# Design review: an antibody Fv against a YCII-related domain-containing protein

Target, a YCII-related domain-containing protein: MSRKIKLIWDFRGPASAKTAEHHEIHLKEYIAIEKLPLNITGFSILNDMHATAFMVVTDENMIQVRDALKPHRGEVYEG

Starting Fv, numbered sequentially along each chain: VH: QVQLQESGAGLVKPSETLSLTCGVAGGSISNYAWSWIRQPPGKGLEWIGEIWYTGITSYNPSLKSRVTISVDTSKSQFSLKLSSVTAADTAVYYCARDRGYELWTFNFAYWGQGTLVTVSS VL: DIQMTQSPSILSASVGDRVTITCRASQSIGTRLAWYQQKPGKAPTLVIYDASSLQSGVPSRFSGTESGTEFTLTISSLQPDDFATYYCQQSKGYTATFGQGTKLEIK

A model of the two together, with the target as the first chain:
């Protein structure tokens, strides 16, 4: 079974929440344009100076998406 | 608590392949990224590369052409092969794990005790 | 490629001193910076991750701060156990790079 990977972007500073939200919009656009098999994205506000955005990819797409979009970190997605 | 232990030959001849294994005890090898880091005597630290338990690798660009890292989850081990060694590859070799389960964060919280490998004829 | 430059290379200090060690990145790395302590004959130990977060079990006299591309490790009141070599390490991207080290010696 294809493993799912959560690719994560970190944003810091006073604009972090707005930047993370905007980045998720770009992630959704990328999924649609590239016709990726999973449409799972989100963002989270951790505090007023730190937020994240994420998208989920399959093993087969991970390196291509990583090199194109340059996420800061990754982890196994269990959802 | 996870424990890491390096093993392998302490002496390697020039032009041959250095081969080390890191055994992982007291914790799971799965869901983590594992690294090799080296330190020539009297010098600083150099990250060699990492492998995620799935086999995904990242290598130091300066060593990439000579390095292979592999993982055997059934044996709770990961390994390093460094080909075409010279005296410049003499170093203490450490295996290490990230503090969390994430990839590409490189916060090495768990280290083996290190093993000296000498490249000498 | 991101270069990490530590200063000073050697720092002499006395027990009780406040000491600072700096590390400069050749380009922006955000908060992707860790600090390690290493004693002779031992593996490094993680002190600070994410520029300012204290690793579990590390005494609170250690702290990290950042301003732009400059990162500082501070020990507020030096203890005998703190004489060691300290390394910074950047973690931006998919590789890691250590600084050249700072040796903290007894004065």
């Amino acid at each position: 079974m294809s493993r799912k990977i959560k690719l994560i972007w970190d944003f810091r500073g006073p604009a972090s929440a707005k930047t993370a939200e905007h980045h998720e919009i770009h992630l959704k656009e990328y999924i649609a344009i590239e016709k990726l098999p999973l449409n799972i994205t989100g963002f989270s506000i951790l505090n007023d100076m730190h937020a994240t955005a994420f998208m989920v990819v399959t093993d087969e797409n991970m390196i291509q998406v990583r090199d194109a979009l340059k996420p800061h970190r990754g982890e196994v997605y269990e959802g | 608590q996870v424990q890491l232990q390096e093993s392998g030959a302490g002496l390697v001849k020039p032009s041959e392949t250095l081969s080390l294994t890191c055994g992982v005890a007291g914790g799971s090898i799965s869901n983590y990224a594992w690294s090799w880091i080296r330190q020539p005597p009297g010098k600083g630290l150099e990250w060699i590369g990492e492998i995620w338990y799935t086999g995904i690798t990242s290598y130091n660009p300066s060593l990439k052409s000579r390095v292979t890292i592999s993982v055997d989850t059934s044996k709770s081990q990961f390994s390093l092969k460094l080909s075409s060694v010279t005296a410049a590859d003499t170093a203490v070799y450490y295996c290490a794990r990230d503090r969390g389960y994430e990839l590409w964060t490189f916060n090495f919280a768990y280290w083996g005790q290190g093993t000296l490998v000498t490249v000498s004829s | 490629d991101i270069q990490m430059t530590q200063s000073p290379s050697i720092l002499s200090a006395s027990v009780g001193d406040r000491v600072t060690i700096t590390c400069r990145a050749s380009q922006s790395i955000g908060t992707r910076l860790a600090w390690y302590q290493q004693k002779p004959g031992k593996a490094p130990t993680l002190v600070i991750y994410d520029a300012s977060s204290l690793q579990s079990g590390v005494p609170s006299r250690f702290s990290g701060t950042e301003s732009g591309t400059e990162f500082t490790l501070t020990i507020s009141s030096l203890q005998p156990d703190d004489f060691a070599t300290y390394y910074c390490q950047q973690s931006k991207g998919y590789t890691a790079t250590f600084g050249q080290g700072t040796k903290l010696e007894i004065k």

Every structure and binding outcome here comes from computation rather than experiment.

## The VH aromatics and the VL edge

The first candidate combined VH Y53F with VH W104L, and computed binding went down sharply from the starting design. In CDR-H2, VH Y53 had hydrogen-bonded to target R3 and rested against R3 and V76. In CDR-H3, VH W104 had spread across target L7, M62, R66, R73 and G74. Phenylalanine lacks the hydroxyl, and leucine covers much less surface than an indole. Either loss could have mattered, but the variant could not be placed reliably.

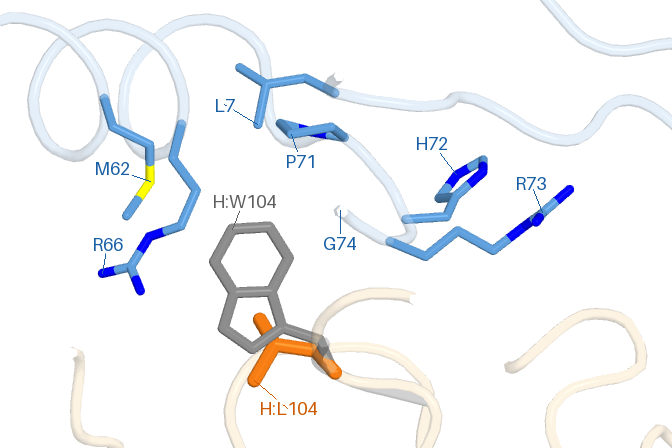
VH W104L is overlaid on the earlier pose near target L7, M62 and R66, with the old side chain gray, the new one orange and target residues blue. Only one of the repeated predictions is pictured each time, with dashes for its possible hydrogen bonds; only those that persist from model to model count as bonds in the text.

VL R32G, alone in CDR-L1, also sent computed binding far down. The arginine had lain against target H72 and hydrogen-bonded to its backbone. Glycine has no side chain for either role and may also loosen the loop, though no dependable pose emerged to show this.

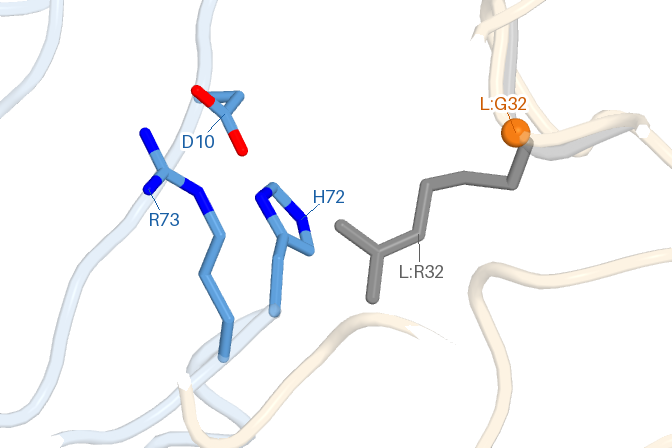
VL R32G is overlaid on the earlier pose beside target D10, H72 and R73.

With VH Y101K and VL Y94D together, computed binding went down. VH Y101, in CDR-H3, had leaned on target E75, while VL Y94, in CDR-L3, had packed against target R66 and hydrogen-bonded to the P71 backbone. Both new charges looked complementary to their neighbours, yet the binding mode became uncertain. One possible reason is that aspartate is too short to replace the tyrosine's ring and hydroxyl.

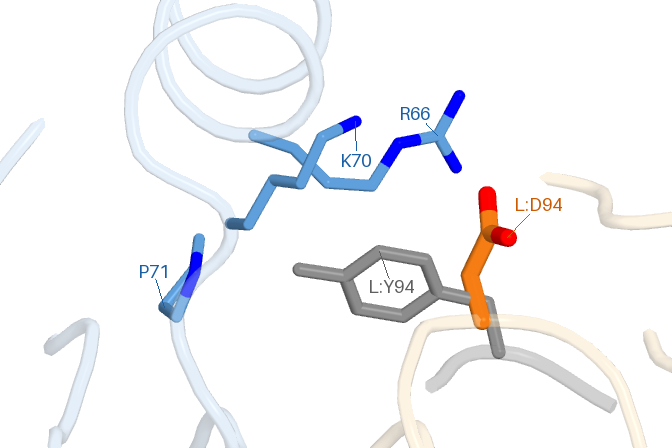
VL Y94D is shown with target R66, K70 and P71.

## The VH loops along the target's H72–V76 strand

Computed binding fell when VH N31E was paired with VH E102Y. VH N31, in CDR-H1, had only grazed target V76. VH E102, in CDR-H3, had formed a salt bridge with target R73, despite lying near the like-charged target E75. A bulky ring in that polar spot seems the likelier cause, but the changes were not separated and the new contacts were unresolved.

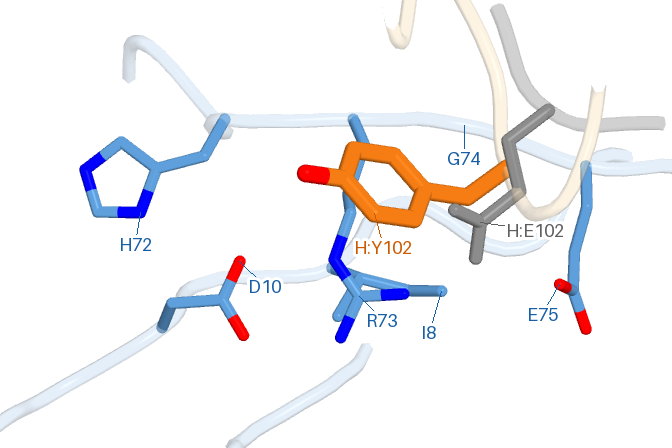
VH E102Y is laid onto the earlier pose near target I8, R73 and E75.

The next candidate carried VH T54I and VH W104Q, and computed binding dropped steeply. VH T54 had sat against target R3. At VH 104, a flexible polar amide replaced the ring that had covered hydrophobic target L7 and M62. That exchange plausibly removed an anchor, although the variant gave no trustworthy pose. The starting design remained the running best.

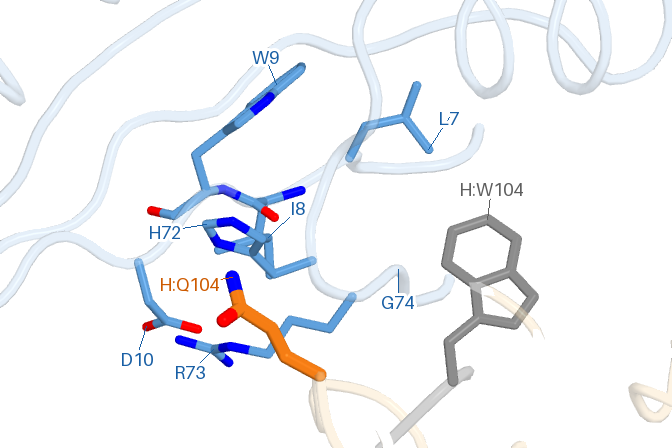
VH W104Q is superimposed on the earlier pose near target L7, W9, R73 and G74.

VH Y101R was tried alone, and computed binding went up. The tyrosine had packed against target E75, whereas the arginine only brushed target G74, E75 and V76, so direct contacts do not explain the gain. A positive charge may have eased the repulsion between VH E102 and target E75. If so, VL Y94D could have masked a similar benefit from the earlier lysine. VH R101 was carried forward in the new running best.

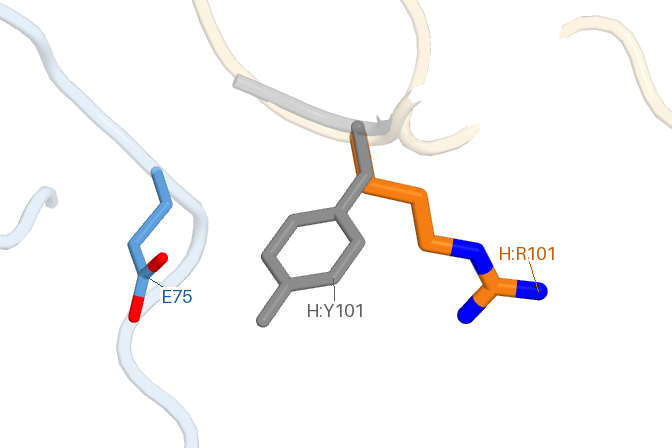
VH Y101R is shown beside target E75.

On that background, VH L103P drove computed binding far down. VH L103 had packed against target G74, and the two backbones had shared a hydrogen bond. Proline has no amide hydrogen and restricts the main chain, so it probably disrupted this pairing of loop and strand. The modelled complex was too uncertain to confirm that.

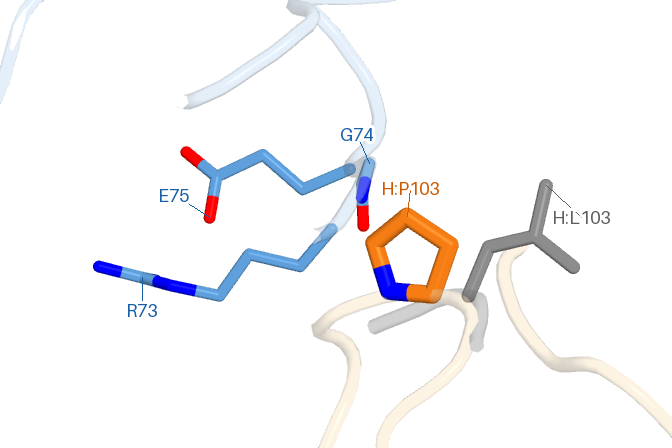
VH L103P is laid onto the earlier pose along target R73, G74 and E75.

A large fall in computed binding also followed VH E102L. The glutamate's salt bridge to target R73 was no longer possible, and no convincing pose was found. Leucine removed the like charge near target E75 but could hydrogen-bond to neither neighbour, which suggests that this site needs a polar partner.

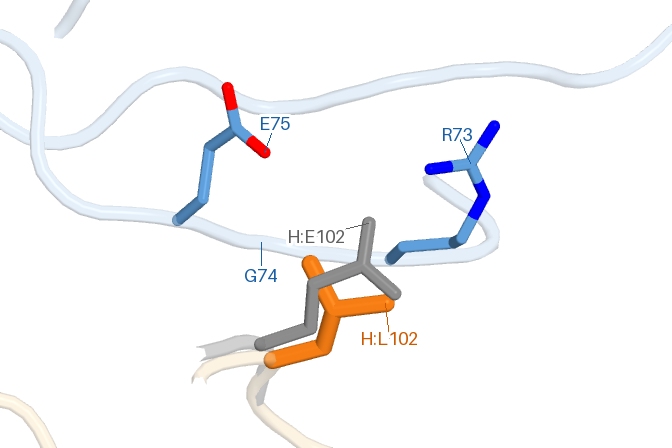
VH E102L is shown with target R73, G74 and E75.

Combining VH W104S with VL Y94D lowered computed binding greatly. The tryptophan had spanned the target surface from L7 and M62 to R73, and the tyrosine had reached the target P71 backbone. Both rings had also pressed on target R66. Small polar replacements probably left that area uncovered, though the variant's placement was unreliable and the cost cannot be divided between them.

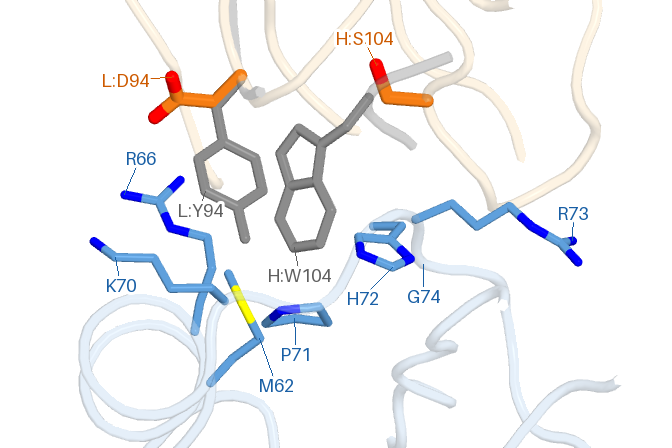
VH W104S and VL Y94D are overlaid on the earlier pose around target M62, R66, P71 and R73.

Computed binding went down with the single change VH L103Q. Glutamine kept the backbone hydrogen bond to target G74 but lost the leucine's packing there. The main-chain bond thus appeared to be only part of this position's contribution, with a nonpolar side chain adding to it.

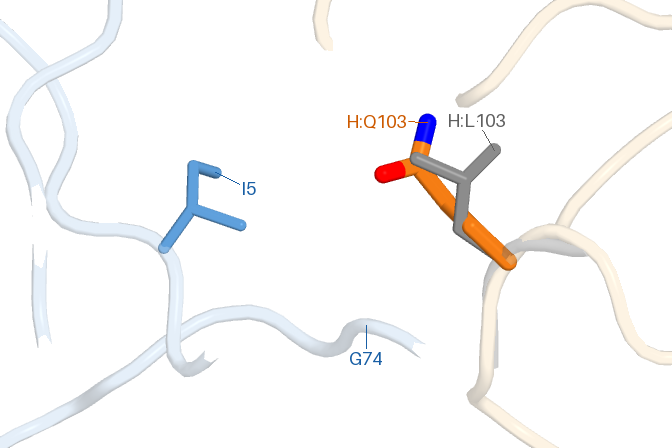
VH L103Q is shown near target I5 and G74.

VH W52F together with VH L103M raised computed binding. In CDR-H2, the smaller ring still rested on target V76. Methionine preserved both the hydrogen bond and the packing at target G74 and also reached target I5, while VH E102 gained packing against target E75. A longer, flexible hydrophobic chain may fit well at VH 103, but neither change was tested alone. Both joined VH R101 in the running best.

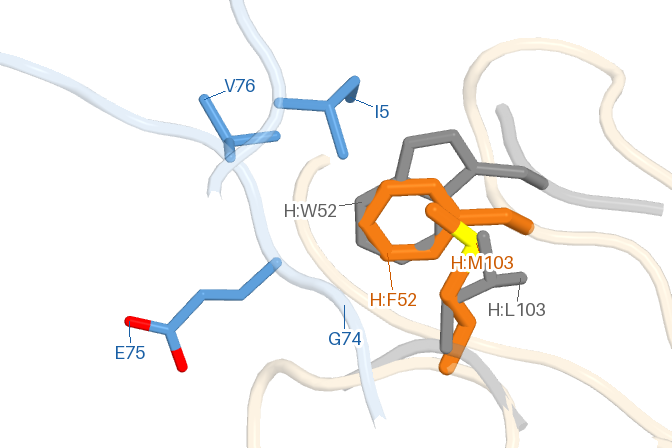
VH L103M and VH W52F are shown with target I5, G74, E75 and V76.

When VH E102Y and VH M103Y were introduced, computed binding went down heavily. VH Y102 traded the salt bridge with target R73 for a hydrogen bond and added contact with target I8. VH Y103 kept the methionine's interactions and also met target E75. These contacts only partly explain so large a fall. The lost charge pairing, along with the strain of fitting adjacent rings, may have outweighed the extra packing.

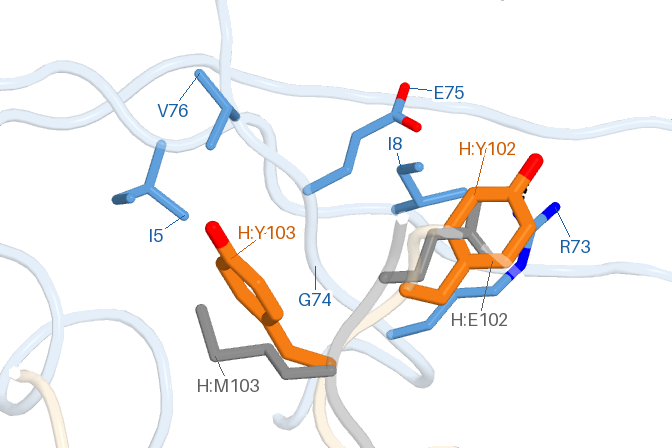
VH E102Y and VH M103Y are shown among target I5, I8, R73, G74 and E75.

## Around target R12, R66 and R73

The candidate with VH T105A and VL D50L showed a steep decline in computed binding. VH T105 had rested on target R73, whereas alanine made no consistent contact, and VH E102 also lost its packing against target E75. In CDR-L2, VL 50 only skimmed target R12 before and after, although leucine removed a negative charge near that arginine. Weaker support for R73, weaker attraction to R12, or both could account for the result.

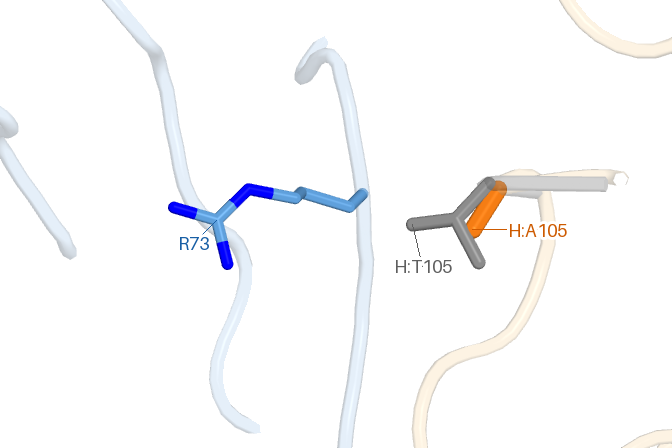
VH T105A is shown next to target R73.

VH I56T with VL Y94R likewise took computed binding far down. The threonine still touched target M62, as isoleucine had. VL R94 stayed against target R66, but it set two positive charges together and lost the hydrogen bond to the target P71 backbone. Elsewhere, the backbone hydrogen bond between VH T54 and target R3 disappeared. Repulsion is a reasonable explanation, though a more polar VH 56 may have contributed.

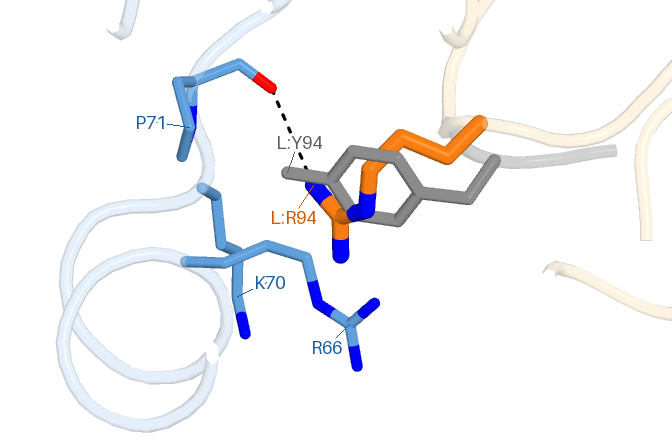
VL Y94R is shown with target R66, K70 and P71.

## Target R3 and the neighbouring strand

VH Y53F plus VH T54N left computed binding about level, and the running best was kept. By this stage VH Y53 packed against target V76 without its original hydrogen bond to R3, and phenylalanine did the same. VH N54 gave up the threonine's packing and backbone hydrogen bond at target R3, making only glancing contact with target R3, I5 and D59. This edge of the interface seemed fairly tolerant.

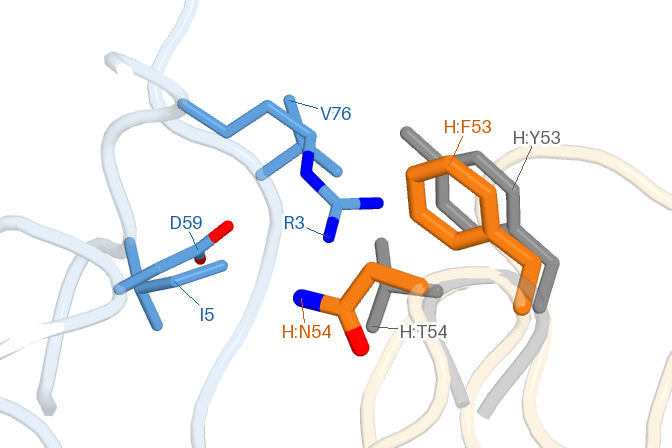
VH T54N and VH Y53F are shown near target R3, I5, D59 and V76.

With VH T54I and VH E102S, computed binding went up, and both changes were kept. VH I54 retained the interactions with target R3 and added packing on target V76. VH S102 replaced the salt bridge with hydrogen bonds to both target R73 and E75, and VH F52 gained contact with E75. Serine plausibly satisfied both charges without repelling either, although its effect was not isolated. The result also suggests that VH W104Q was the main liability when VH T54I was first tried.

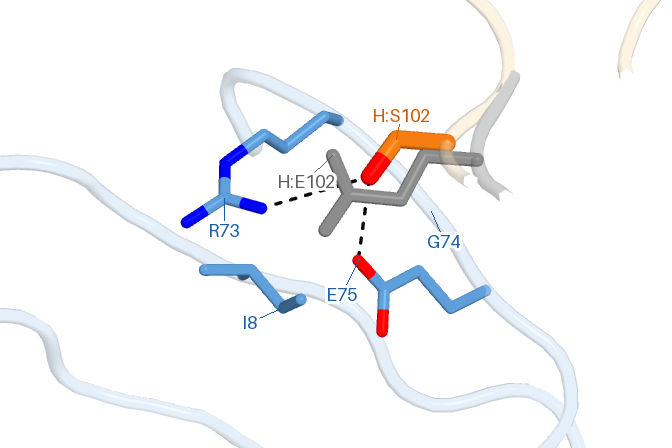
VH E102S is shown with target I8, R73, G74 and E75.

## The interface as a whole

The best design overall carried VH W52F, T54I, Y101R, E102S and L103M, with VL unchanged: VH: QVQLQESGAGLVKPSETLSLTCGVAGGSISNYAWSWIRQPPGKGLEWIGEIFYIGITSYNPSLKSRVTISVDTSKSQFSLKLSSVTAADTAVYYCARDRGRSMWTFNFAYWGQGTLVTVSS VL: DIQMTQSPSILSASVGDRVTITCRASQSIGTRLAWYQQKPGKAPTLVIYDASSLQSGVPSRFSGTESGTEFTLTISSLQPDDFATYYCQQSKGYTATFGQGTKLEIK

Its computed binding was far above that of the starting design, and its interface was predicted with confidence. In this model, VL D50 formed a salt bridge with target R12, and target I5 was contacted by VH I56 rather than VH M103.

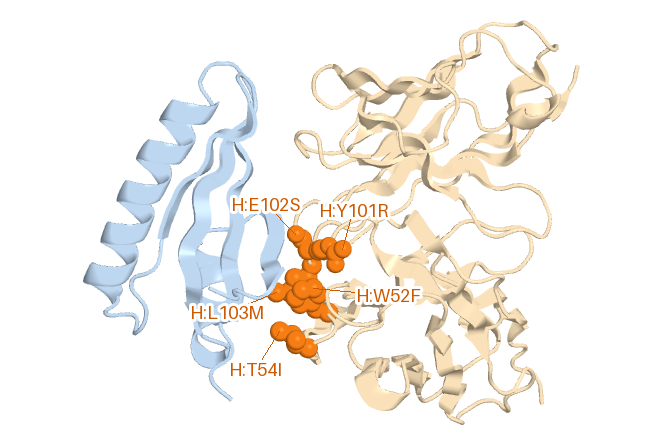
The whole final complex is shown with the target pale blue, the binder pale orange and the side chains that differ from the start as orange spheres.

The predictions favor a binder built around CDR-H3. They prefer tryptophan at VH 104, covering target L7, M62 and R66, although its replacements were all tested alongside other changes. VH 103 is best served by methionine or leucine, with a backbone free to bond to target G74. Around target R73 and E75, they favor arginine at VH 101, a compact hydrogen-bonding residue at VH 102 and, less certainly, threonine at VH 105.

On the flanks, they favor hydrophobic CDR-H2 side chains against target I5, M62 and V76, with some latitude at VH 53 and 54. They also support keeping VL R32 and, on evidence from paired changes, VL Y94 and VL D50. They argue against shrinking VH 104, against proline or glutamine at VH 103, against leucine or a bulky ring at VH 102, and against trading VL Y94 for a charged residue beside target R66.